Student: What is the target, and where does the binder sit?

Tutor: It is an IclR family transcriptional regulator domain-containing protein from Leucobacter aridicollis, possibly just one domain. An antibody Fv covers a site made of helices, loops and strand residues. All structures and binding effects here are computed, not measured.

Student: The target sequence is: MVTPIWSTGGGRALLWHRERTEILDLLAASSFIGVGGPNASRSPADVVDRLEQDRGTGYIEAVEEFEYGVVEIAAPVLVEGDAVAAVSAACHSTDTQARARLRTEVPRLAMHLGSIAGRPVVPAD

The starting binder is: VH: QVQLQQSGPELVRPGVSVKISCKGSGYRFTFYLIHWVKQSHAESLEWIGVINPYNGKTNYNQKFKDKATMTVDISSSTAYLELARLTSEDSAIYYCARSLVNPPVFEYWGQGTLVTVSS VL: DIVMTQTPKFLLVSAGDKVTITCKASQSIDQELTWYQQKPGQSPKLLIYYAEDRFTGVPDRFTGSGYGTDFTFTISTVQAEDLAVYFCQQFYSDPLTFGGGTKVEIK

Here is the predicted structure of the unmutated complex.
């Protein structure tokens, strides 16, 4: 099973650093028909519009975008502004306690991993 | 390497305005917030506010809303703090600092800009 | 505004001593608290965020703990280079607010 990058919160987080036109070009040949859950993105512009809102809050909360009843909280691992990885976690859409916890813990871990990934390598000798 | 380079010290008369700059380098300027902080003396740090360079949106500490104006110039990767109608109480060191949008933790700080308002 | 009360204001210690600084918030801030170090003539530098997470390059002798209103920052074995003013700062709600600082001097 091949999961399109745009259909998950983690995949959208990997696009974090890309310009609007770049994302539109990357997704130009993608089919959005029959992919994802009831709230899935339906066009390249929809993906970019959502990502632009996500940048304003600093994380992604994808409510039923991949699968009915599932919420994904995701954040990019940034090194100097480039998304080099993503952190994501999922819970049931009705689990308000888990959603609130993940909104804090996912960005926290993403920041930690970004600081490690950007660390200069010190020679052993 | 991340660097925030601030403009030099200012010696100004009461009643005028001053504009301080903060140039970011070594990172993608629009993906991080810029905060401004006032240090009146060694034990007094006050948050002035924050600007998001991506969209120019600001959030001010209400205490500074009528004193401070934050702007950015994306093309030069520079944030600005303008202080209006200066009095001796505005004499301080002013810092810029960078954070992620979430969490807003001040990872890197500029070297500070001393503003002295002579009476 | 959330008031951050930091104690003590001043510590004079010997190299190798344990330093303990406390920060009390006027309301619960969960763990949304940072600790900064400001050496003489320098800008503040991030040491700890989320009350207990060390930033990149921060030595193990610097630790933090706490949840809610009561937070502790510790230097396990203070070194001469740790002479600085230390600040806590909450990021739970706007306006972001700092503690009054703790000056640590090494005799």
């Amino acid at each position: 099973m091949v999961t399109p990058i745009w259909s998950t919160g983690g995949g959208r987080a990997l696009l974090w650093h890309r310009e609007r036109t770049e994302i539109l070009d990357l997704l130009a040949a993608s089919s959005f028909i029959g992919v994802g859950g009831p709230n899935a993105s339906r066009s390249p512009a929809d993906v970019v519009d959502r990502l632009e809102q996500d940048r304003g809050t600093g994380y992604i909360e994808a409510v039923e975008e991949f699968e009915y009843g599932v919420v994904e909280i995701a954040a990019p691992v940034l090194v100097e502004g480039d998304a080099v990885a993503a952190v994501s976690a999922a819970c049931h859409s009705t689990d308000t306690q888990a959603r609130a916890r993940l909104r804090t813990e996912v960005p926290r871990l993403a920041m930690h991993l970004g600081s490690i990934a950007g660390r200069p390598v010190v020679p052993a000798d | 390497q991340v660097q925030l380079q601030q403009s030099g010290p200012e010696l100004v008369r009461p009643g005028v305005s001053v504009k301080i700059s903060c140039k970011g380098s070594g990172y993608r300027f629009t993906f991080y917030l810029i905060h401004w902080v006032k240090q009146s003396h060694a034990e007094s740090l006050e948050w002035i506010g924050v600007i998001n360079p991506y969209n120019g949106k600001t959030n001010y500490n209400q205490k500074f809303k009528d004193k401070a104006t934050m702007t950015v110039d994306i093309s030069s990767s520079t944030a600005y703090l303008e202080l209006a109608r200066l009095t001796s109480e505005d004499s301080a060191i002013y810092y810029c600092a960078r954070s992620l949008v979430n969490p807003p933790v001040f990872e890197y700080w500029g070297q500070g800009t001393l503003v002295t308002v002579s009476s | 505004d959330i008031v951050m009360t930091q104690t003590p204001k001043f510590l004079l210690v010997s190299a190798g001593d344990k330093v303990t600084i406390t920060c009390k918030a006027s309301q619960s801030i969960d763990q949304e608290l940072t600790w900064y170090q400001q050496k003489p003539g320098q800008s503040p530098k991030l040491l700890i965020y989320y009350a207990e997470d060390r930033f990149t390059g921060v030595p193990d002798r610097f630790t933090g703990s706490g949840y809610g209103t009561d937070f502790t920052f510790t230097i396990s074995t203070v070194q001469a280079e740790d002479l600085a003013v230390y600040f806590c700062q909450q990021f739970y709600s706007d306006p972001l607010t700092f503690g009054g600082g703790t000056k640590v001097e090494i005799k």

How are residues identified?

Tutor: Numbering is sequential along each chain. Binder residues carry VH or VL, and all others are the target's.

Student: Estimate whether VL D53Y improves, impairs or maintains binding.

Tutor: It likely impairs it. VL Asp53 forms a salt bridge with Arg108, whereas tyrosine only rests against Arg108 and His112. VL Tyr50 also loses its backbone hydrogen bond to Arg108. The added packing apparently cannot replace these polar contacts.

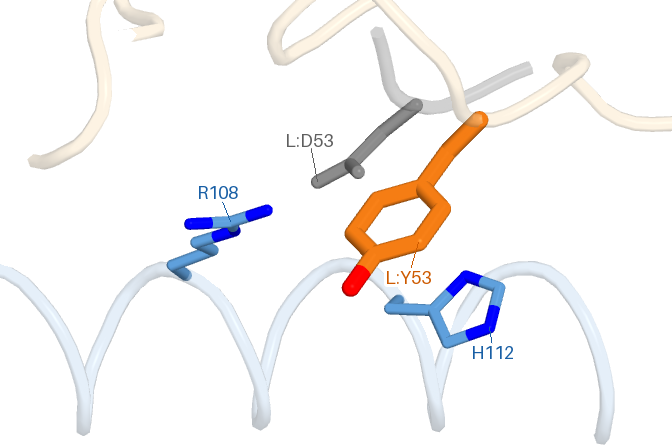
VL D53Y near Arg108 and His112, with the old side chain gray, the new one orange and target residues blue. Each close-up shows one of several predicted models, with close polar atoms joined by dashes; the text goes by what most predictions agree on, which may be fewer bonds.

Student: Suppose VH R98Q and P103S were present. Would this be a poorer binder?

Tutor: Yes, a far poorer one is predicted, with no reliable placement on the target. VH Pro103 normally touches Met111, while VH Arg98 has no steady contact. Either might support the CDR-H3 loop's shape, but their effects cannot be separated.

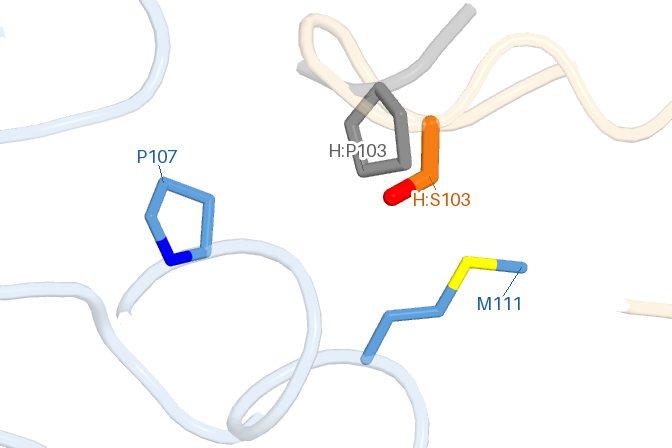
VH P103S with Pro107 and Met111.

Student: Compared with the best design so far, does VH F31W with Y32E improve binding?

Tutor: No, predicted binding declines sharply, and the pose becomes uncertain. VH Phe31 lies against Trp16, His17 and Arg55, and VH Tyr32 hydrogen-bonds to the Gly81 backbone. Tryptophan may be too bulky, or glutamate may be repelled by Glu80 and Asp82.

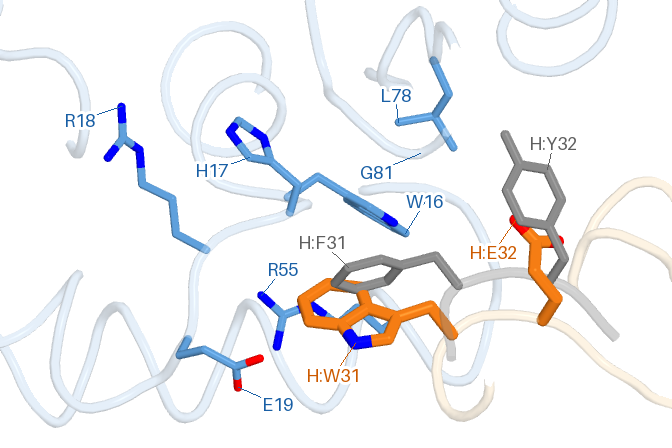
VH F31W and Y32E near Trp16, His17, Arg55 and Gly81.

Student: Weaker or stronger: the binder with VL Y49D?

Tutor: Much weaker, by prediction, with no convincing complex. The framework residue VL Tyr49 leans on Met111. A short, charged aspartate probably suits that hydrophobic neighbor badly.

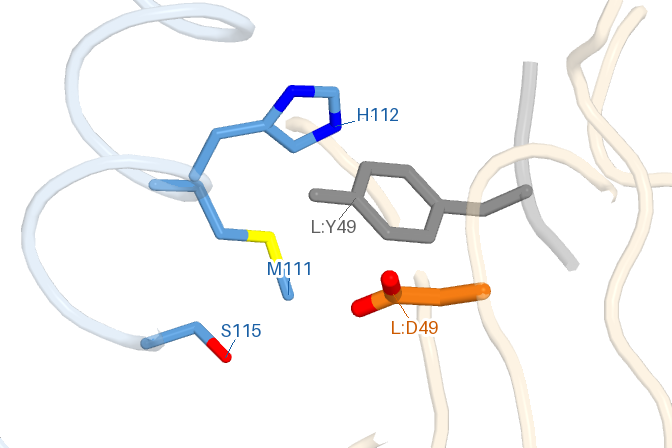
VL Y49D with Met111, His112 and Ser115.

Student: Estimate the effect of VL Y50N with F55D.

Tutor: They likely impair binding severely, leaving the pose unresolved. VL Tyr50 covers Thr104 and Arg108, and VL Phe55 grazes Ser115. Both rings give way to small polar groups, so either loss could matter.

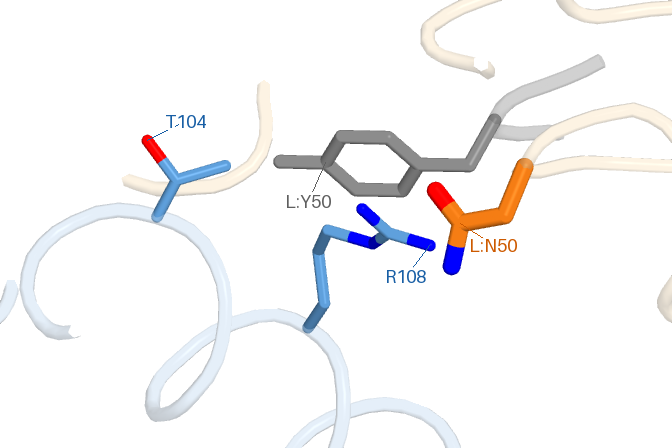
VL Y50N beside Thr104 and Arg108.

Student: Suppose we had VH Y27D and VL D53E. Would binding suffer?

Tutor: Yes, it is predicted to. VL Glu53 keeps the Arg108 salt bridge and adds a hydrogen bond to His112, and VL Tyr49 gains bonds to the target backbone. However, VH Asp27 gives up the tyrosine's contact with Glu80, and VL Tyr50 loses its bond to Arg108. Those losses may outweigh the gains.

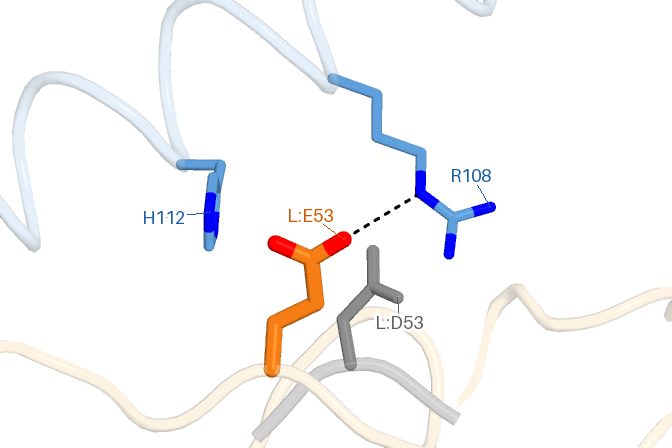
VL D53E with Arg108 and His112.

Student: Do VH R28F and VL D53W improve on the best design so far?

Tutor: No, computed binding falls steeply, without a trustworthy pose. VH Arg28 pairs with Asp82 and hydrogen-bonds to the His17 backbone, while VL Asp53 pairs with Arg108. Neither aromatic replacement can form a salt bridge, which plausibly contributes.

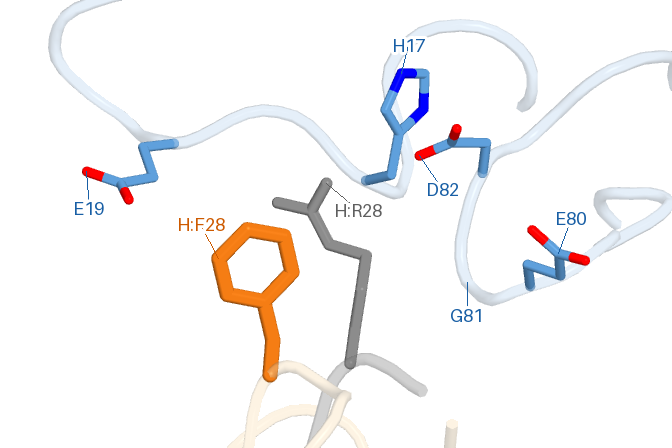
VH R28F near His17, Glu80, Gly81 and Asp82.

Student: Weaker or stronger with VH F31Y and VL Y50N?

Tutor: Far weaker in the prediction, and again no pose is dependable. The first edit adds a hydroxyl near Trp16 and His17, and the second removes the ring from Arg108. VL Y50N has now appeared in two large losses, making it suspect, though never on its own.

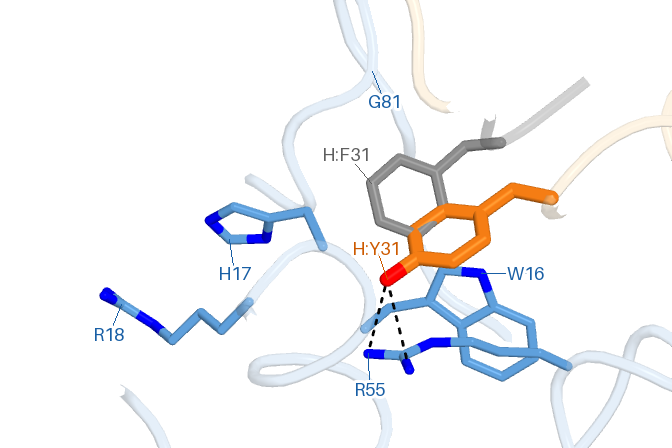
VH F31Y with Trp16, His17 and Arg55.

Student: Estimate what VH Y54R does to binding.

Tutor: It likely improves it greatly. VH Tyr54 hydrogen-bonds to Arg55. Arginine instead rests along Arg55 and forms salt bridges with Glu19 and Glu52, which presumably outweigh the repulsion between the arginines. VH Tyr32 also gains contact with Glu80. This becomes the best design so far.

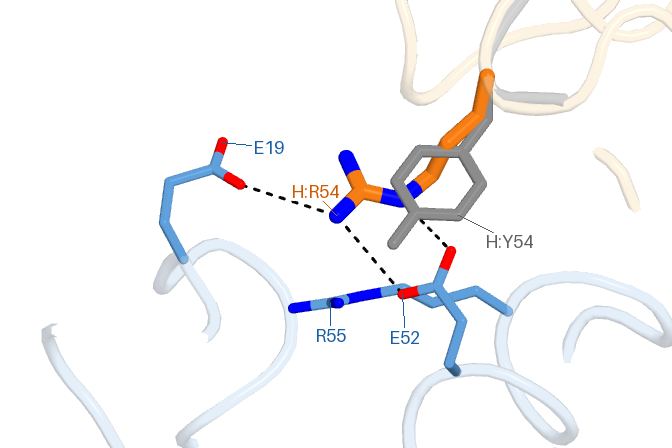
VH Y54R with Glu19, Glu52 and Arg55.

Student: Suppose VH P104K and VL Q31E were added. Would the binder be poorer?

Tutor: No, it is predicted to be better, and both edits carry forward. At VL 31, a hydrogen bond to Arg108 becomes a salt bridge, although Glu105 brings a like charge nearby. Neither residue at VH 104 touches the target steadily. The new charge pair is a plausible cause, but the lysine could act indirectly.

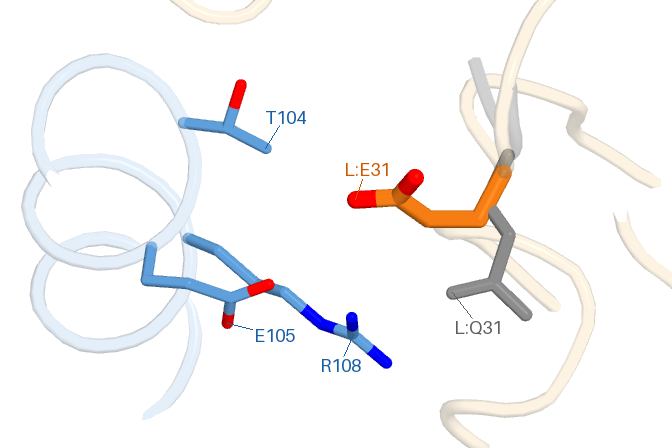
VL Q31E with Thr104, Glu105 and Arg108.

Student: Against the best design so far, does VH V105Y with E107Y bind better?

Tutor: No, expected binding drops drastically, and the binder has no clear placement. Both original residues touch Met111, so the larger rings may crowd a spot that is already filled.

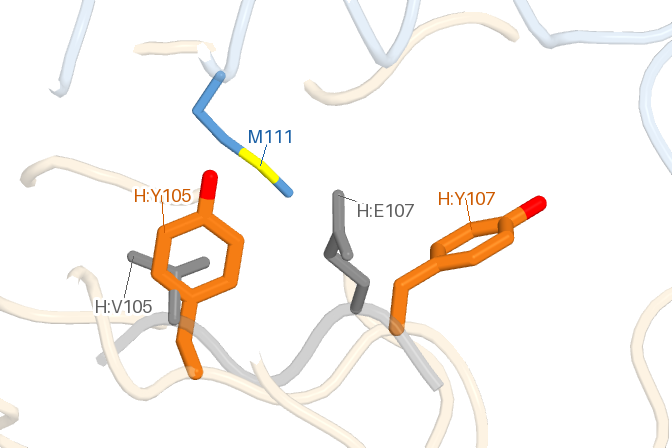
VH V105Y and E107Y around Met111.

Student: Weaker or stronger with VH G26E?

Tutor: Neither, by prediction. Glycine and glutamate alike only brush Glu80. VH Tyr32 regains a hydrogen bond to the Glu80 backbone without evident benefit, and the edit is not kept.

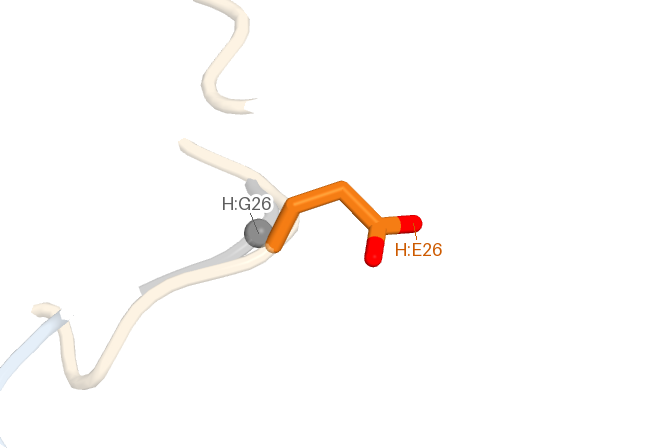
VH G26E, with no target residue close enough to draw.

Student: Estimate the effect of VH F31I with VL E32R.

Tutor: They likely improve binding, and both are kept. VH Ile31 retains Trp16 and His17, trading Arg55 for Leu78 and Gly81, so a branched hydrophobic side chain seems to fit. VL Glu32 hardly reaches Thr104, whereas arginine lies against it and forms a hydrogen bond. Either edit could supply the gain.

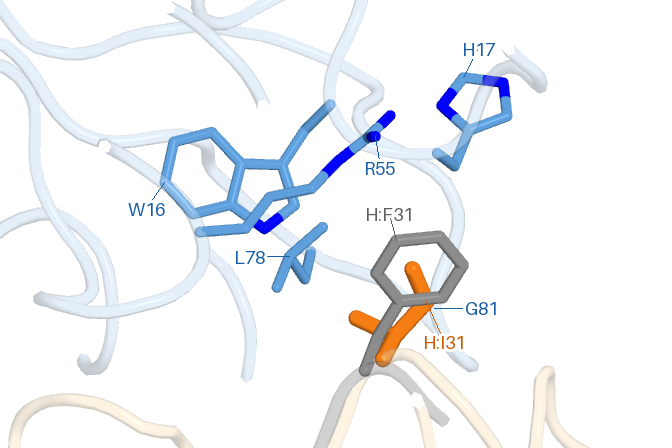
VH F31I among Trp16, His17, Arg55, Leu78 and Gly81.

Student: Suppose VH G26A were present. Would binding be poorer?

Tutor: No, it is predicted to be about as good as before. Alanine skims Glu80 just as glycine does, suggesting a peripheral position. Glycine stays.

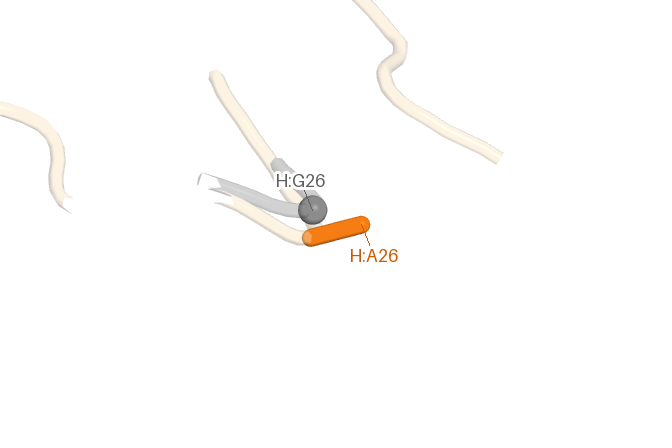
VH G26A, with no target residue in drawing range.

Student: Does VH V101Y with VL R32F improve on the best design so far?

Tutor: No, predicted binding declines. VH Val101 sits on Thr57 and Gly58, while tyrosine shifts to Arg55 and Gly56. VL Phe32 still touches Thr104 but cannot hydrogen-bond to it. Either change may be responsible.

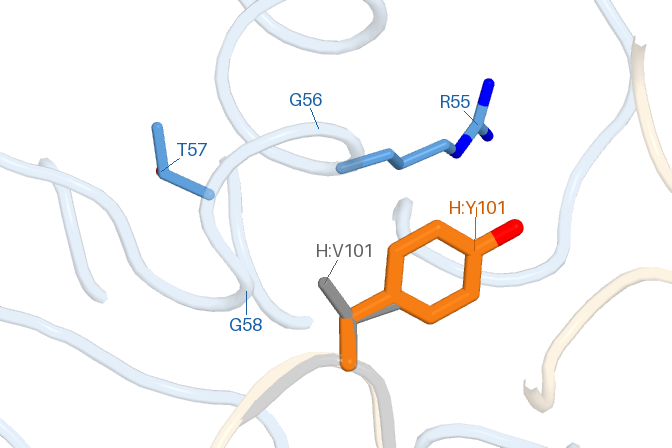
VH V101Y with Arg55, Gly56, Thr57 and Gly58.

Student: Weaker or stronger with VH G26K and VL Y50F?

Tutor: Neither, as modelled, so neither edit is kept. VH Lys26 scarcely meets Glu80. VL Phe50 keeps the ring against Arg108 and adds contact with Thr104, while VL Arg32 loses its packing there. The tyrosine hydroxyl appears dispensable.

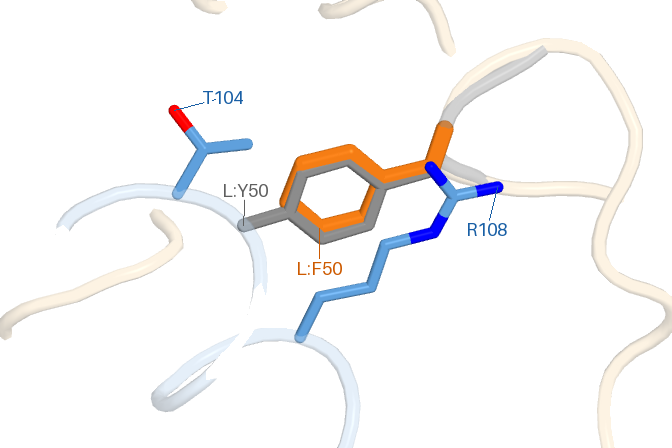
VL Y50F beside Thr104 and Arg108.

Student: Which design is best overall?

Tutor: The one with VH F31I, Y54R and P104K plus VL Q31E and E32R. It is predicted to bind far better than the start, with a confidently modelled interface.

Its sequence is: VH: QVQLQQSGPELVRPGVSVKISCKGSGYRFTIYLIHWVKQSHAESLEWIGVINPRNGKTNYNQKFKDKATMTVDISSSTAYLELARLTSEDSAIYYCARSLVNPKVFEYWGQGTLVTVSS VL: DIVMTQTPKFLLVSAGDKVTITCKASQSIDERLTWYQQKPGQSPKLLIYYAEDRFTGVPDRFTGSGYGTDFTFTISTVQAEDLAVYFCQQFYSDPLTFGGGTKVEIK

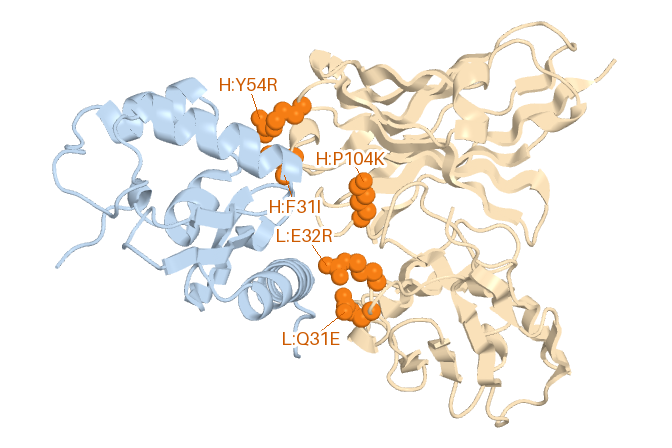
The final complex, with the target pale blue, the binder pale orange and the side chains that differ from the start as orange spheres.

Student: What does this target want from a binder?

Tutor: The predictions favor hydrophobic cover for Met111, from VH Leu100, Pro103 and Val105 and VL Tyr49. Around Arg108 they favor acids at VL 52 and 53 and an aromatic ring at VL 50. The stretch from Glu80 to Asp82 is held by VH Tyr27, Arg28 and Tyr32, with the arginine supplying a complementary charge.

They also favor the pairing of VH Ile31, against Trp16 and Leu78, with VL Arg32, which hydrogen-bonds to Thr104. Arginine at VH 54 gives the clearest single predicted gain. Its salt bridges, like that of VL Glu31, are not steady in the final model, so those explanations remain tentative.

The predictions argue against aspartate at VL 49 and an aromatic at VL 53. On the evidence of paired edits, they also discourage acids at VH 27 or 32, removing the charge at VH 28 or the ring at VL 50, and adding bulky rings to CDR-H3. VH 26 tolerates varied side chains but offers no predicted gain.